# Tuning a minibinder against a DUF721 protein

The target is a DUF721 domain-containing protein from Candidatus Curtissbacteria.

Target sequence: MFRPVGSLIGNLHLRSKSQDVILALQVKRIAQEQIAKTVRDLPQEAIAQIKVKSFSNGQLTILAPTLISLELKMRSEGLKDQINRAFGEEIIKKIVFRVK

Starting binder: DEEEEEEEELYGLIADFLDTPVEESDEAFKDFKEFMKDNRDSKEITEGFKELIEESKKDPKLSKLFKKMLNAFIKGKDLNPIFKEIIEYKKSQ

Computed backbone of the complex, before any changes:
Amino acid sequence: MFRPVGSLIGNLHLRSKSQDVILALQVKRIAQEQIAKTVRDLPQEAIAQIKVKSFSNGQLTILAPTLISLELKMRSEGLKDQINRAFGEEIIKKIVFRVK
Amino acid sequence: DEEEEEEEELYGLIADFLDTPVEESDEAFKDFKEFMKDNRDSKEITEGFKELIEESKKDPKLSKLFKKMLNAFIKGKDLNPIFKEIIEYKKSQ
């Protein structure tokens, strides 16, 4: 499904900080969806341990236990591409993995 | 400690804006509270919510749309239809 979210948010015509938080909310939603798709071959218990921590200045931060973080890191280029495709623009410039 | 106090205060403002009890035990609101805690150091999130609430106070129809959007986010619903409602409203001004 194609979702040009960046175009929608840019056309809200709100104050800039209001649009910034709205963008962050939608990045979290879409990132959660794409992470689950990317690693659906993993056990559900492992998927449940993955959290989208934050998004700021093009950087998406993901928390997961060590082994799961390594697996996500190996798939990170595909994950980044899938999130950006869902937005319809290059909204994610870098994904950072933190061990929880 | 200071950041935890500010985070709790901001969550209280959002809960009041949504007319939702601060002590909400709903699983969806617990996830939202964790999101606010995780992003307490983000100016985009903290200042953005404050500005969003302030902007809504000046316009009752926009306030209703923002509440609808935030409730949809908390409950995991698609935000795009609400974005389209906001765009249509702003065009009609």

All structures and outcomes here are computer predictions, and none has been confirmed by experiment.

## Around the edges of the contact

The first variant is Asn39→Gln + Phe73→Tyr. The binder's Asn39 hydrogen-bonds to the backbone of target Lys53 and touches Ser54, while Phe73 rests on target Leu25, Lys28 and Arg29. The pair is predicted to diminish binding sharply, so the starting design remains the current lead. The longer Gln39 bonds to the backbone of target Phe55 instead, and Tyr73 keeps only target Leu25. Either change could be responsible.

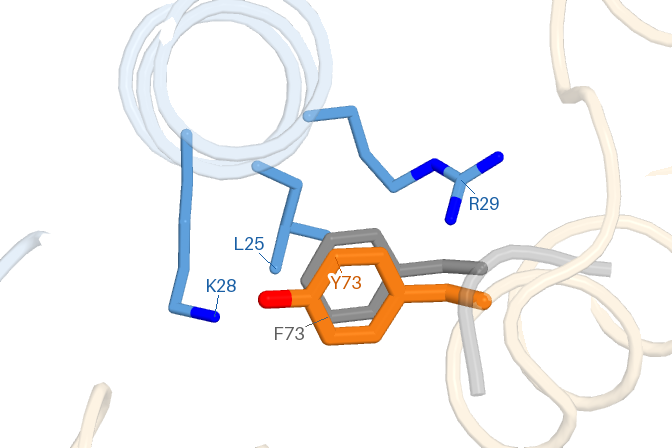
Phe73→Tyr beside target Leu25, Lys28 and Arg29, with the old side chain gray, the new one orange and target residues blue. In every panel, a dashed line is a polar contact in that particular model; the description keeps to bonds found in a majority of the models.

Next comes Glu44→Met + Leu79→Phe. Glu44 lies against target Asp20 and hydrogen-bonds to Ser56; Leu79 touches target Gln26. This variant is a far poorer predicted binder, with no reliable placement on the target. Losing a polar bond or adding a bulky ring might each be the cause.

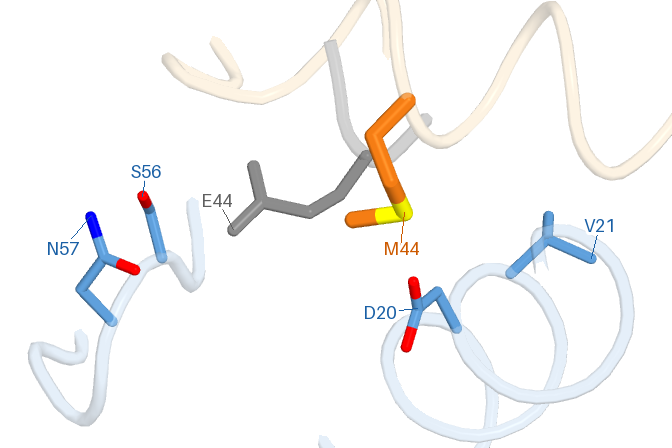
Glu44→Met near target Asp20, Val21, Ser56 and Asn57.

## The hydrophobic middle

Ile86→Thr alters a helix 6 residue that leans on target Leu12. It is expected to reduce affinity and is dropped. Thr86 still reaches that leucine, but a smaller side chain bearing a hydroxyl is probably a worse partner for a hydrocarbon surface.

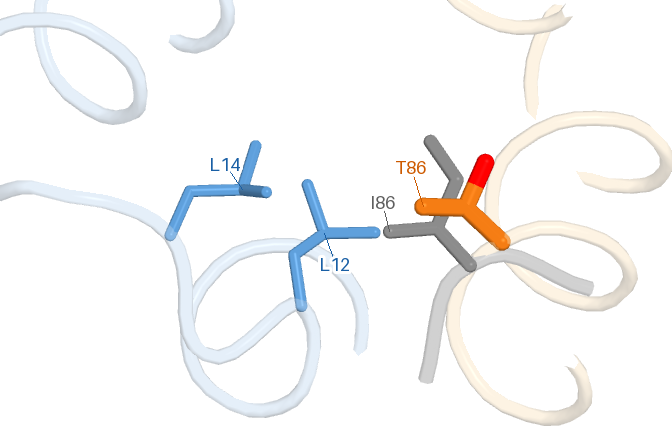
Ile86→Thr with target Leu12 and Leu14.

In Leu52→Met + Ile87→Met, the outgoing Leu52 touches target Ile22 and makes a backbone hydrogen bond to Ser18, while Ile87 contacts target Leu8, Asn11 and Leu12. The variant is predicted to boost binding and becomes the current lead. The binder shifts, placing Met52 on target Val21 and Ile22, and Met87 on target Gln19 and Ile22. Binder Asp31 also gains a salt bridge to target Arg29. Flexible, unbranched methionines may fit better around the target helix, though neither can be credited alone.

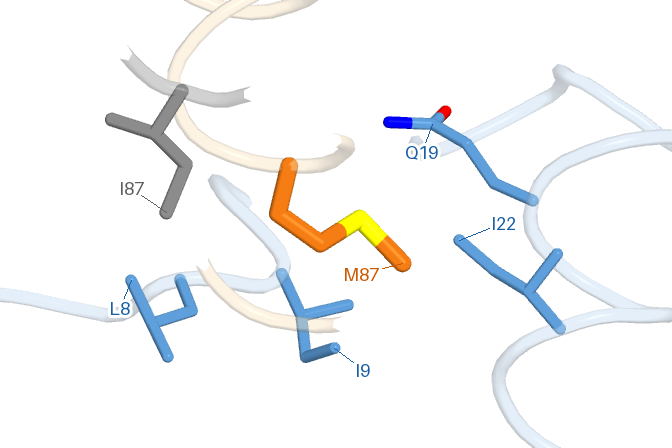
Ile87→Met with target Leu8, Ile9, Gln19 and Ile22, the old binder overlaid on the new pose.

With both methionines carried forward, the next variant is Asn39→Gln + Phe83→Val. Asn39 now has no steady partner, whereas Phe83 sits among target Ile22, Leu23, Gln26 and Phe87. The result is a poorer predicted binder. Gln39 bonds to the backbone of target Phe55, but Val83 loses target Leu23 and Phe87. Thinner packing is a plausible cause, although the two effects are entangled.

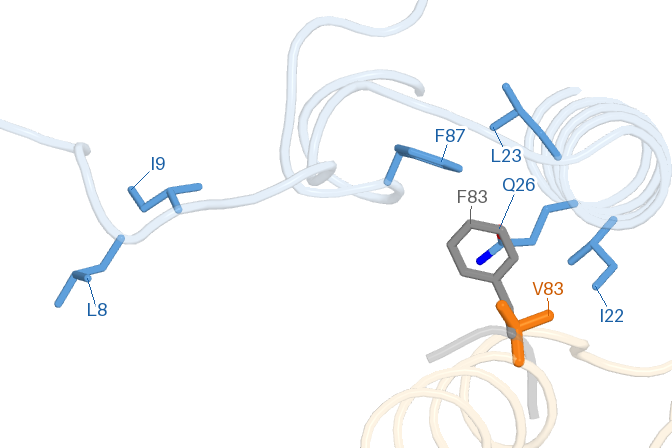
Phe83→Val among target Ile22, Leu23, Gln26 and Phe87.

## The flanks of the target helix

Phe73→Tyr is now tried alone. In the current lead, Phe73 covers target Leu25, Lys28 and Arg29, with a backbone hydrogen bond to Arg29. Predicted binding is essentially unchanged, and phenylalanine stays. Tyr73 gives up target Lys28 but retains the rest, suggesting that this pose tolerates a hydroxyl on the ring.

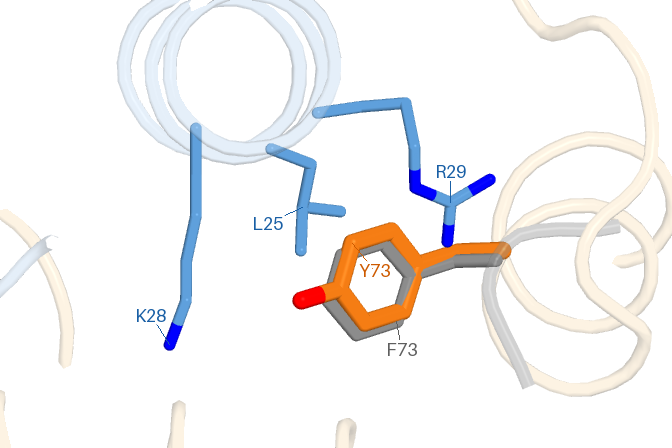
Phe73→Tyr against target Leu25, Lys28 and Arg29.

Asn39→Gln by itself lengthens a helix 3 side chain that makes no lasting target contact. Affinity is expected to be reduced. Gln39 reaches target Ser54, but binder Asp31 loses its bridge to target Arg29, and binder Glu34 no longer packs against target Lys51. The new contact may come at the expense of better ones along the same helix.

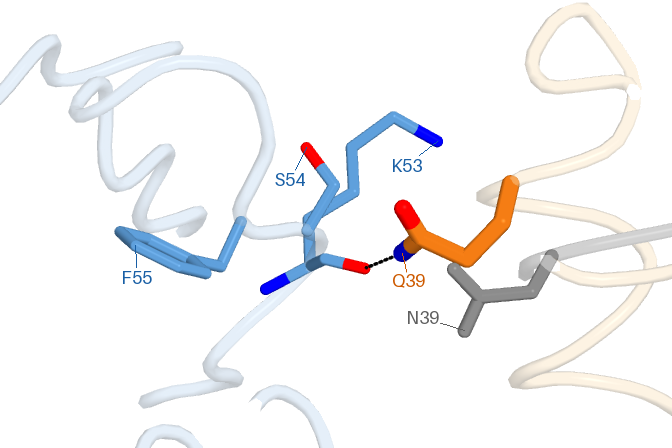
Asn39→Gln near target Lys53, Ser54 and Phe55.

Arg40→Glu + Ser56→Gly changes a loop residue and a helix 4 residue, neither in steady contact with the target. Together they are predicted to diminish binding greatly, and no dependable pose emerges. Contacts cannot explain this. Glycine may loosen the helix, or the charge reversal may disturb the loop.

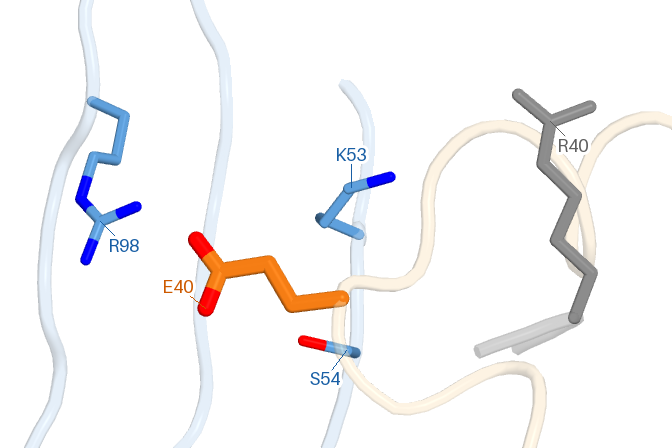
Arg40→Glu with target Lys53, Ser54 and Arg98, the variant overlaid on the earlier pose.

Ile45→Thr + Phe73→Tyr combines a change at Ile45, which rests on target Val21, with another at the ring covering target Leu25, Lys28 and Arg29. This is a poorer predicted binder than the current lead. Thr45 only grazes the valine, while Tyr73 sits much as it does when tried alone. Since tyrosine alone makes little difference, threonine is the likelier cause.

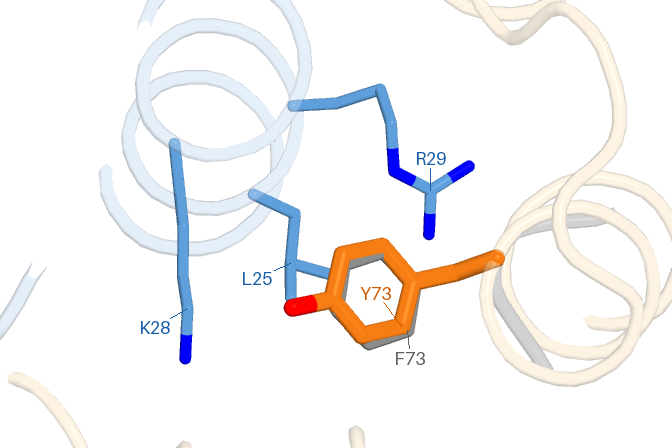
Phe73→Tyr alongside target Leu25, Lys28 and Arg29.

## Helix 4 and the loop before it

Gly48→Asp + Glu51→Trp enlarges two neighbors on helix 4. Gly48 just brushes target Lys17, Ser18 and Val21, and Glu51 hydrogen-bonds to target Ser16 and the backbone of Lys17 and Ser18. The variant is expected to reduce affinity severely. The binder adopts a different pose, with Asp48 bonding to target Arg15 and Ser18, and Trp51 on target Leu14. Aspartate may crowd a close approach, and tryptophan cannot reproduce the carboxylate's hydrogen bonds.

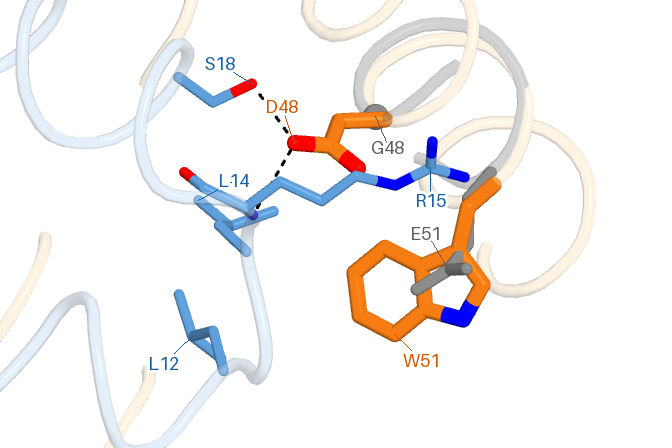
Gly48→Asp + Glu51→Trp with target Leu12, Leu14, Arg15 and Ser18, the old binder overlaid on the new pose.

Arg40→Glu, taken alone, reverses the charge of the loop residue that lacks a steady target partner. It is predicted to diminish binding substantially. Glu40 forms a salt bridge with target Lys53, but the pose shifts, breaking the bridges from binder Asp31 to target Arg29 and from binder Glu34 to target Lys51. An attractive new pairing need not improve the interface as a whole.

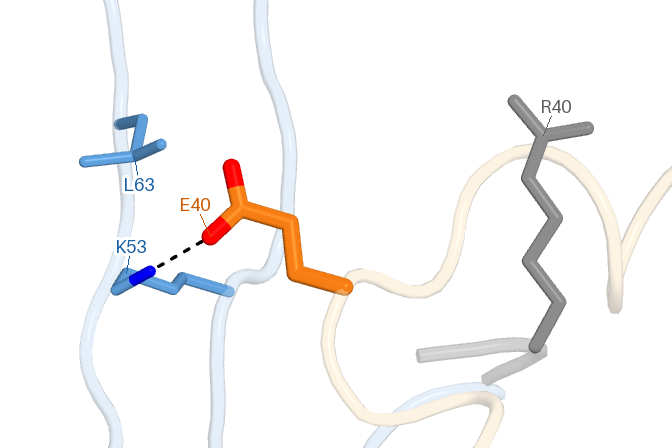
Arg40→Glu with target Lys53 and Leu63, the old binder overlaid on the new pose.

## Side chains facing the target helix

On its own, Phe83→Val removes the ring lodged among target Ile22, Leu23, Gln26 and Phe87. The variant is a poorer predicted binder. Valine again reaches only target Ile22 and Gln26, and binder Lys90 loses touch with target Gln19. This site apparently needs a larger hydrophobic side chain to fill it.

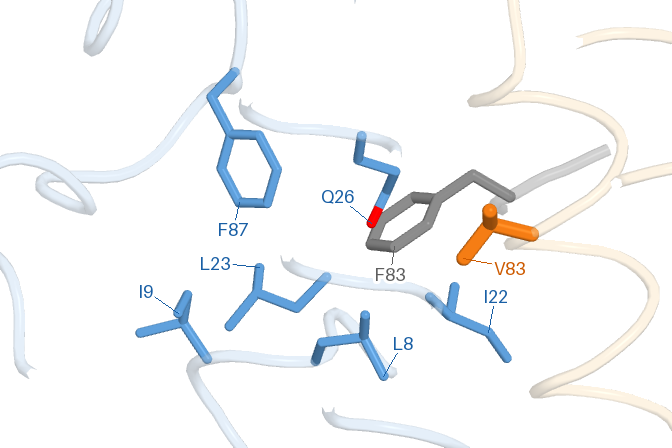
Phe83→Val with target Ile22, Leu23, Gln26 and Phe87.

Phe73→Met puts a flexible chain in place of the ring lying across target Leu25, Lys28 and Arg29. A steep reduction in affinity is expected, and the complex has no trustworthy arrangement. Because the current lead tolerates tyrosine here, a broad, flat ring probably matters more than hydrophobicity alone.

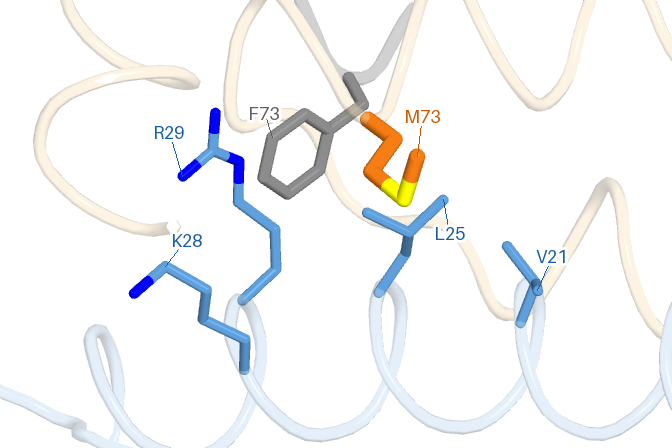
Phe73→Met with target Val21, Leu25, Lys28 and Arg29, the variant overlaid on the earlier pose.

Ile45→Lys introduces a charge where isoleucine meets target Val21. This makes a much poorer predicted binder. The pose shifts, Lys45 merely skims target Val21, Ala24 and Phe55, and binder Asp38 loses its salt bridge to target Lys51. A charged group is likely unwelcome on this nonpolar patch.

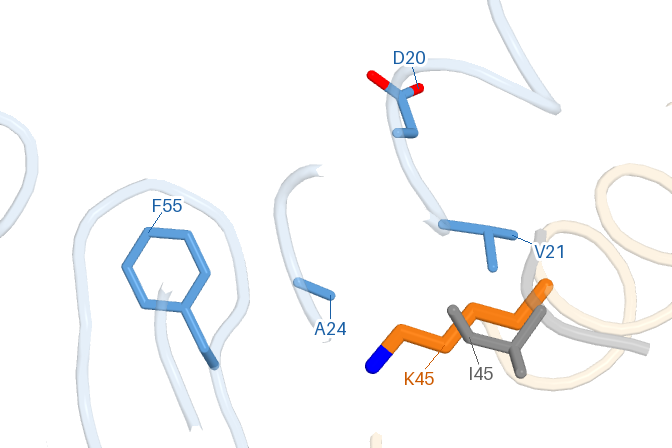
Ile45→Lys near target Asp20, Val21, Ala24 and Phe55.

In Met69→Asn + Leu79→Ile, the original Met69 contacts target Ile22, and Leu79 contacts target Gln26 and Arg29. The combination is predicted to diminish binding. Asn69 hardly reaches target Ile22 and Leu25, while Ile79 trades target Arg29 for Leu25. Short, polar asparagine looks ill suited to this surface, but isoleucine's altered shape may also contribute.

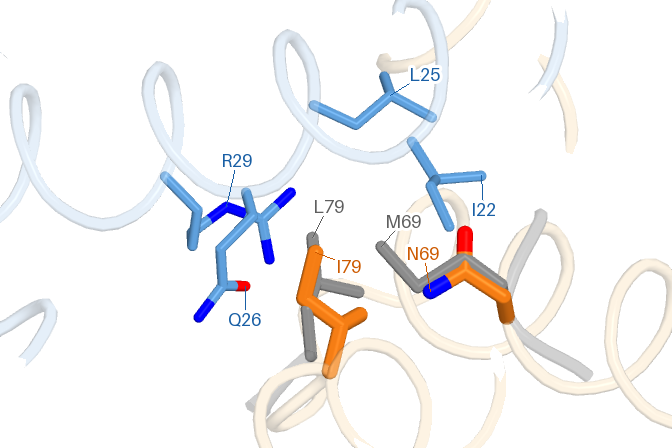
Met69→Asn + Leu79→Ile with target Ile22, Leu25, Gln26 and Arg29.

## Helix 3 and its neighbors

Phe35→Met replaces the helix 3 ring that sits on target Ala24 and Leu25. It is expected to reduce affinity greatly, and the binder finds no convincing position. As at binder position 73, methionine may lack the rigid face needed to cover this stretch of the target.

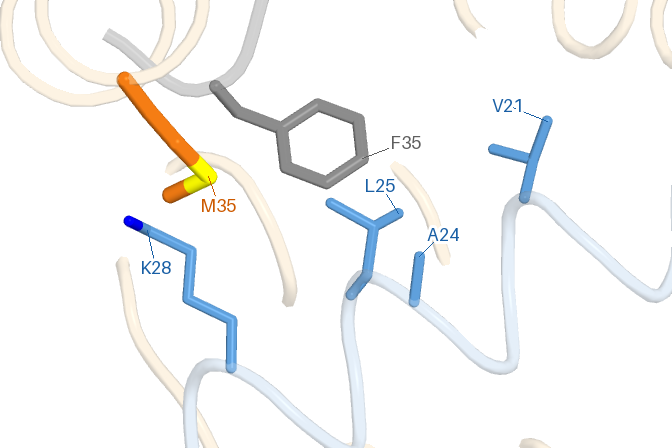
Phe35→Met with target Val21, Ala24, Leu25 and Lys28, the variant overlaid on the earlier pose.

Phe32→Leu trims a helix 3 residue that has no steady contact with the target. The variant is a better predicted binder and takes over as the current lead. Leu32 has no steady partner either, but binder Asp38 gains a backbone hydrogen bond to target Lys53, and binder Met69 now reaches target Leu25. The effect seems indirect: a smaller side chain may let the binder's helices settle more snugly.

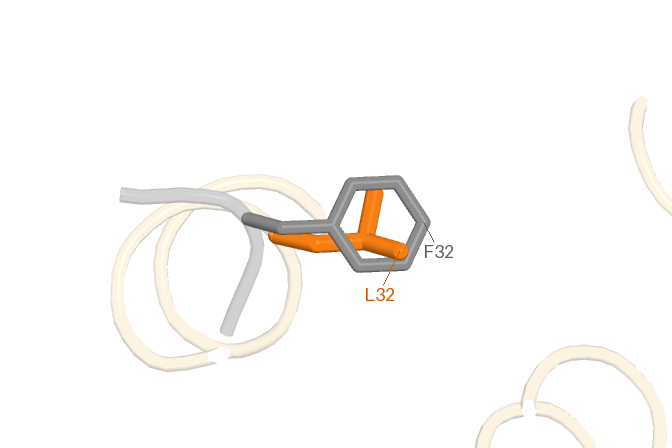
Phe32→Leu, with no target residue close enough to be drawn.

With Leu32 in place, Arg40→Glu is tried again, the arginine still having no lasting target contact. Binding is predicted to diminish sharply, and no reliable pose appears. Every variant carrying Glu40 fares badly, though direct contacts do not explain why. Another acid between binder Asp38 and Asp41 may unsettle the loop.

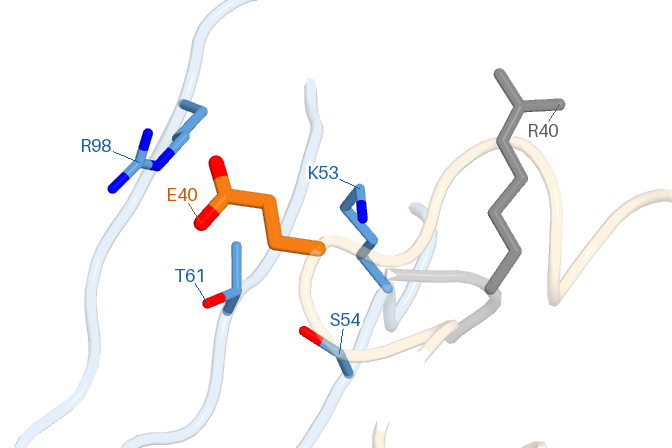
Arg40→Glu with target Lys53, Ser54, Thr61 and Arg98, the variant overlaid on the earlier pose.

Ile45→Thr, now unaccompanied, changes the residue packed against target Val21. It is expected to reduce affinity and is not kept. Thr45 makes only a glancing contact with the valine, and binder Met69 loses target Leu25. As with lysine, a polar replacement seems unable to preserve the packing that isoleucine provides.

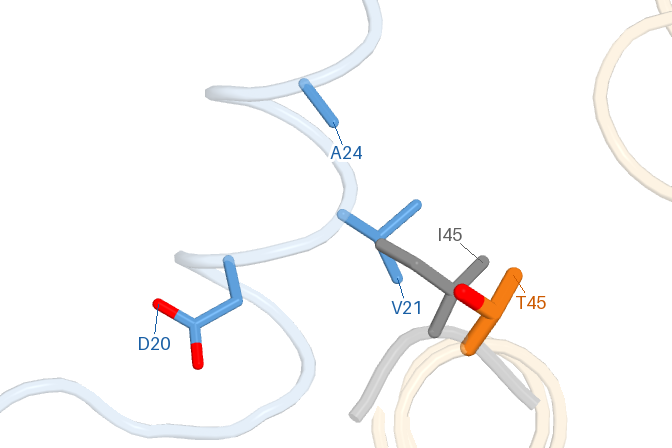
Ile45→Thr near target Asp20, Val21 and Ala24.

## The whole interface

The best design overall carries Phe32→Leu + Leu52→Met + Ile87→Met. It is a far better predicted binder than the starting design, and its interface is modelled with confidence.

Final binder: DEEEEEEEELYGLIADFLDTPVEESDEAFKDLKEFMKDNRDSKEITEGFKEMIEESKKDPKLSKLFKKMLNAFIKGKDLNPIFKEIMEYKKSQ

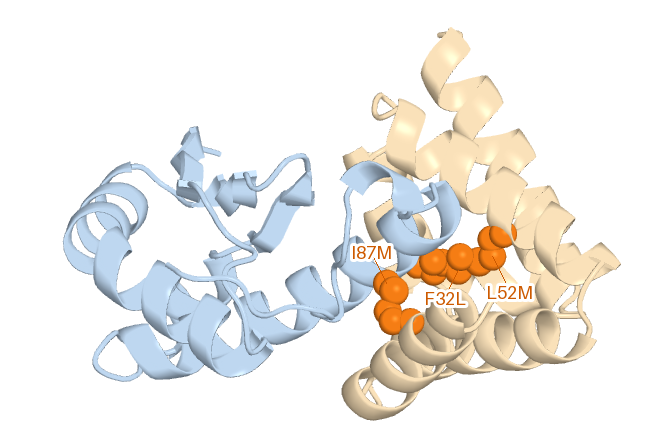
The final complex, with the target pale blue, the binder pale orange and side chains that differ from the start as orange spheres.

The predictions favor hydrophobic cover over the target helix bearing Val21, Ile22, Leu23, Ala24 and Leu25. On the binder, that means aromatic rings at positions 35, 73 and 83, a nonpolar side chain such as isoleucine at 45, and methionines at 52 and 87, which are supported only as a pair. Binder Phe49, Phe66, Met69, Leu79 and Ile86 complete this surface, and leucine is preferred to phenylalanine at 32, just outside the contact.

Around that surface, the favored design offers acids to the target's basic residues: binder Asp31 to target Arg29, binder Glu34 and Asp38 to target Lys51, and binder Glu47 to target Lys17. Binder Glu51, Glu55 and Lys90 supply hydrogen bonds around target Ser16 and Ser18, although these polar positions are not tested singly.

The predictions argue against methionine at binder positions 35 or 73, valine at 83, threonine or lysine at 45, threonine at 86, glutamine at 39, glutamate at 40, and the pairing of Asp48 with Trp51. Above all, they favor keeping the hydrophobic packing intact over gaining an isolated hydrogen bond or salt bridge at its edge.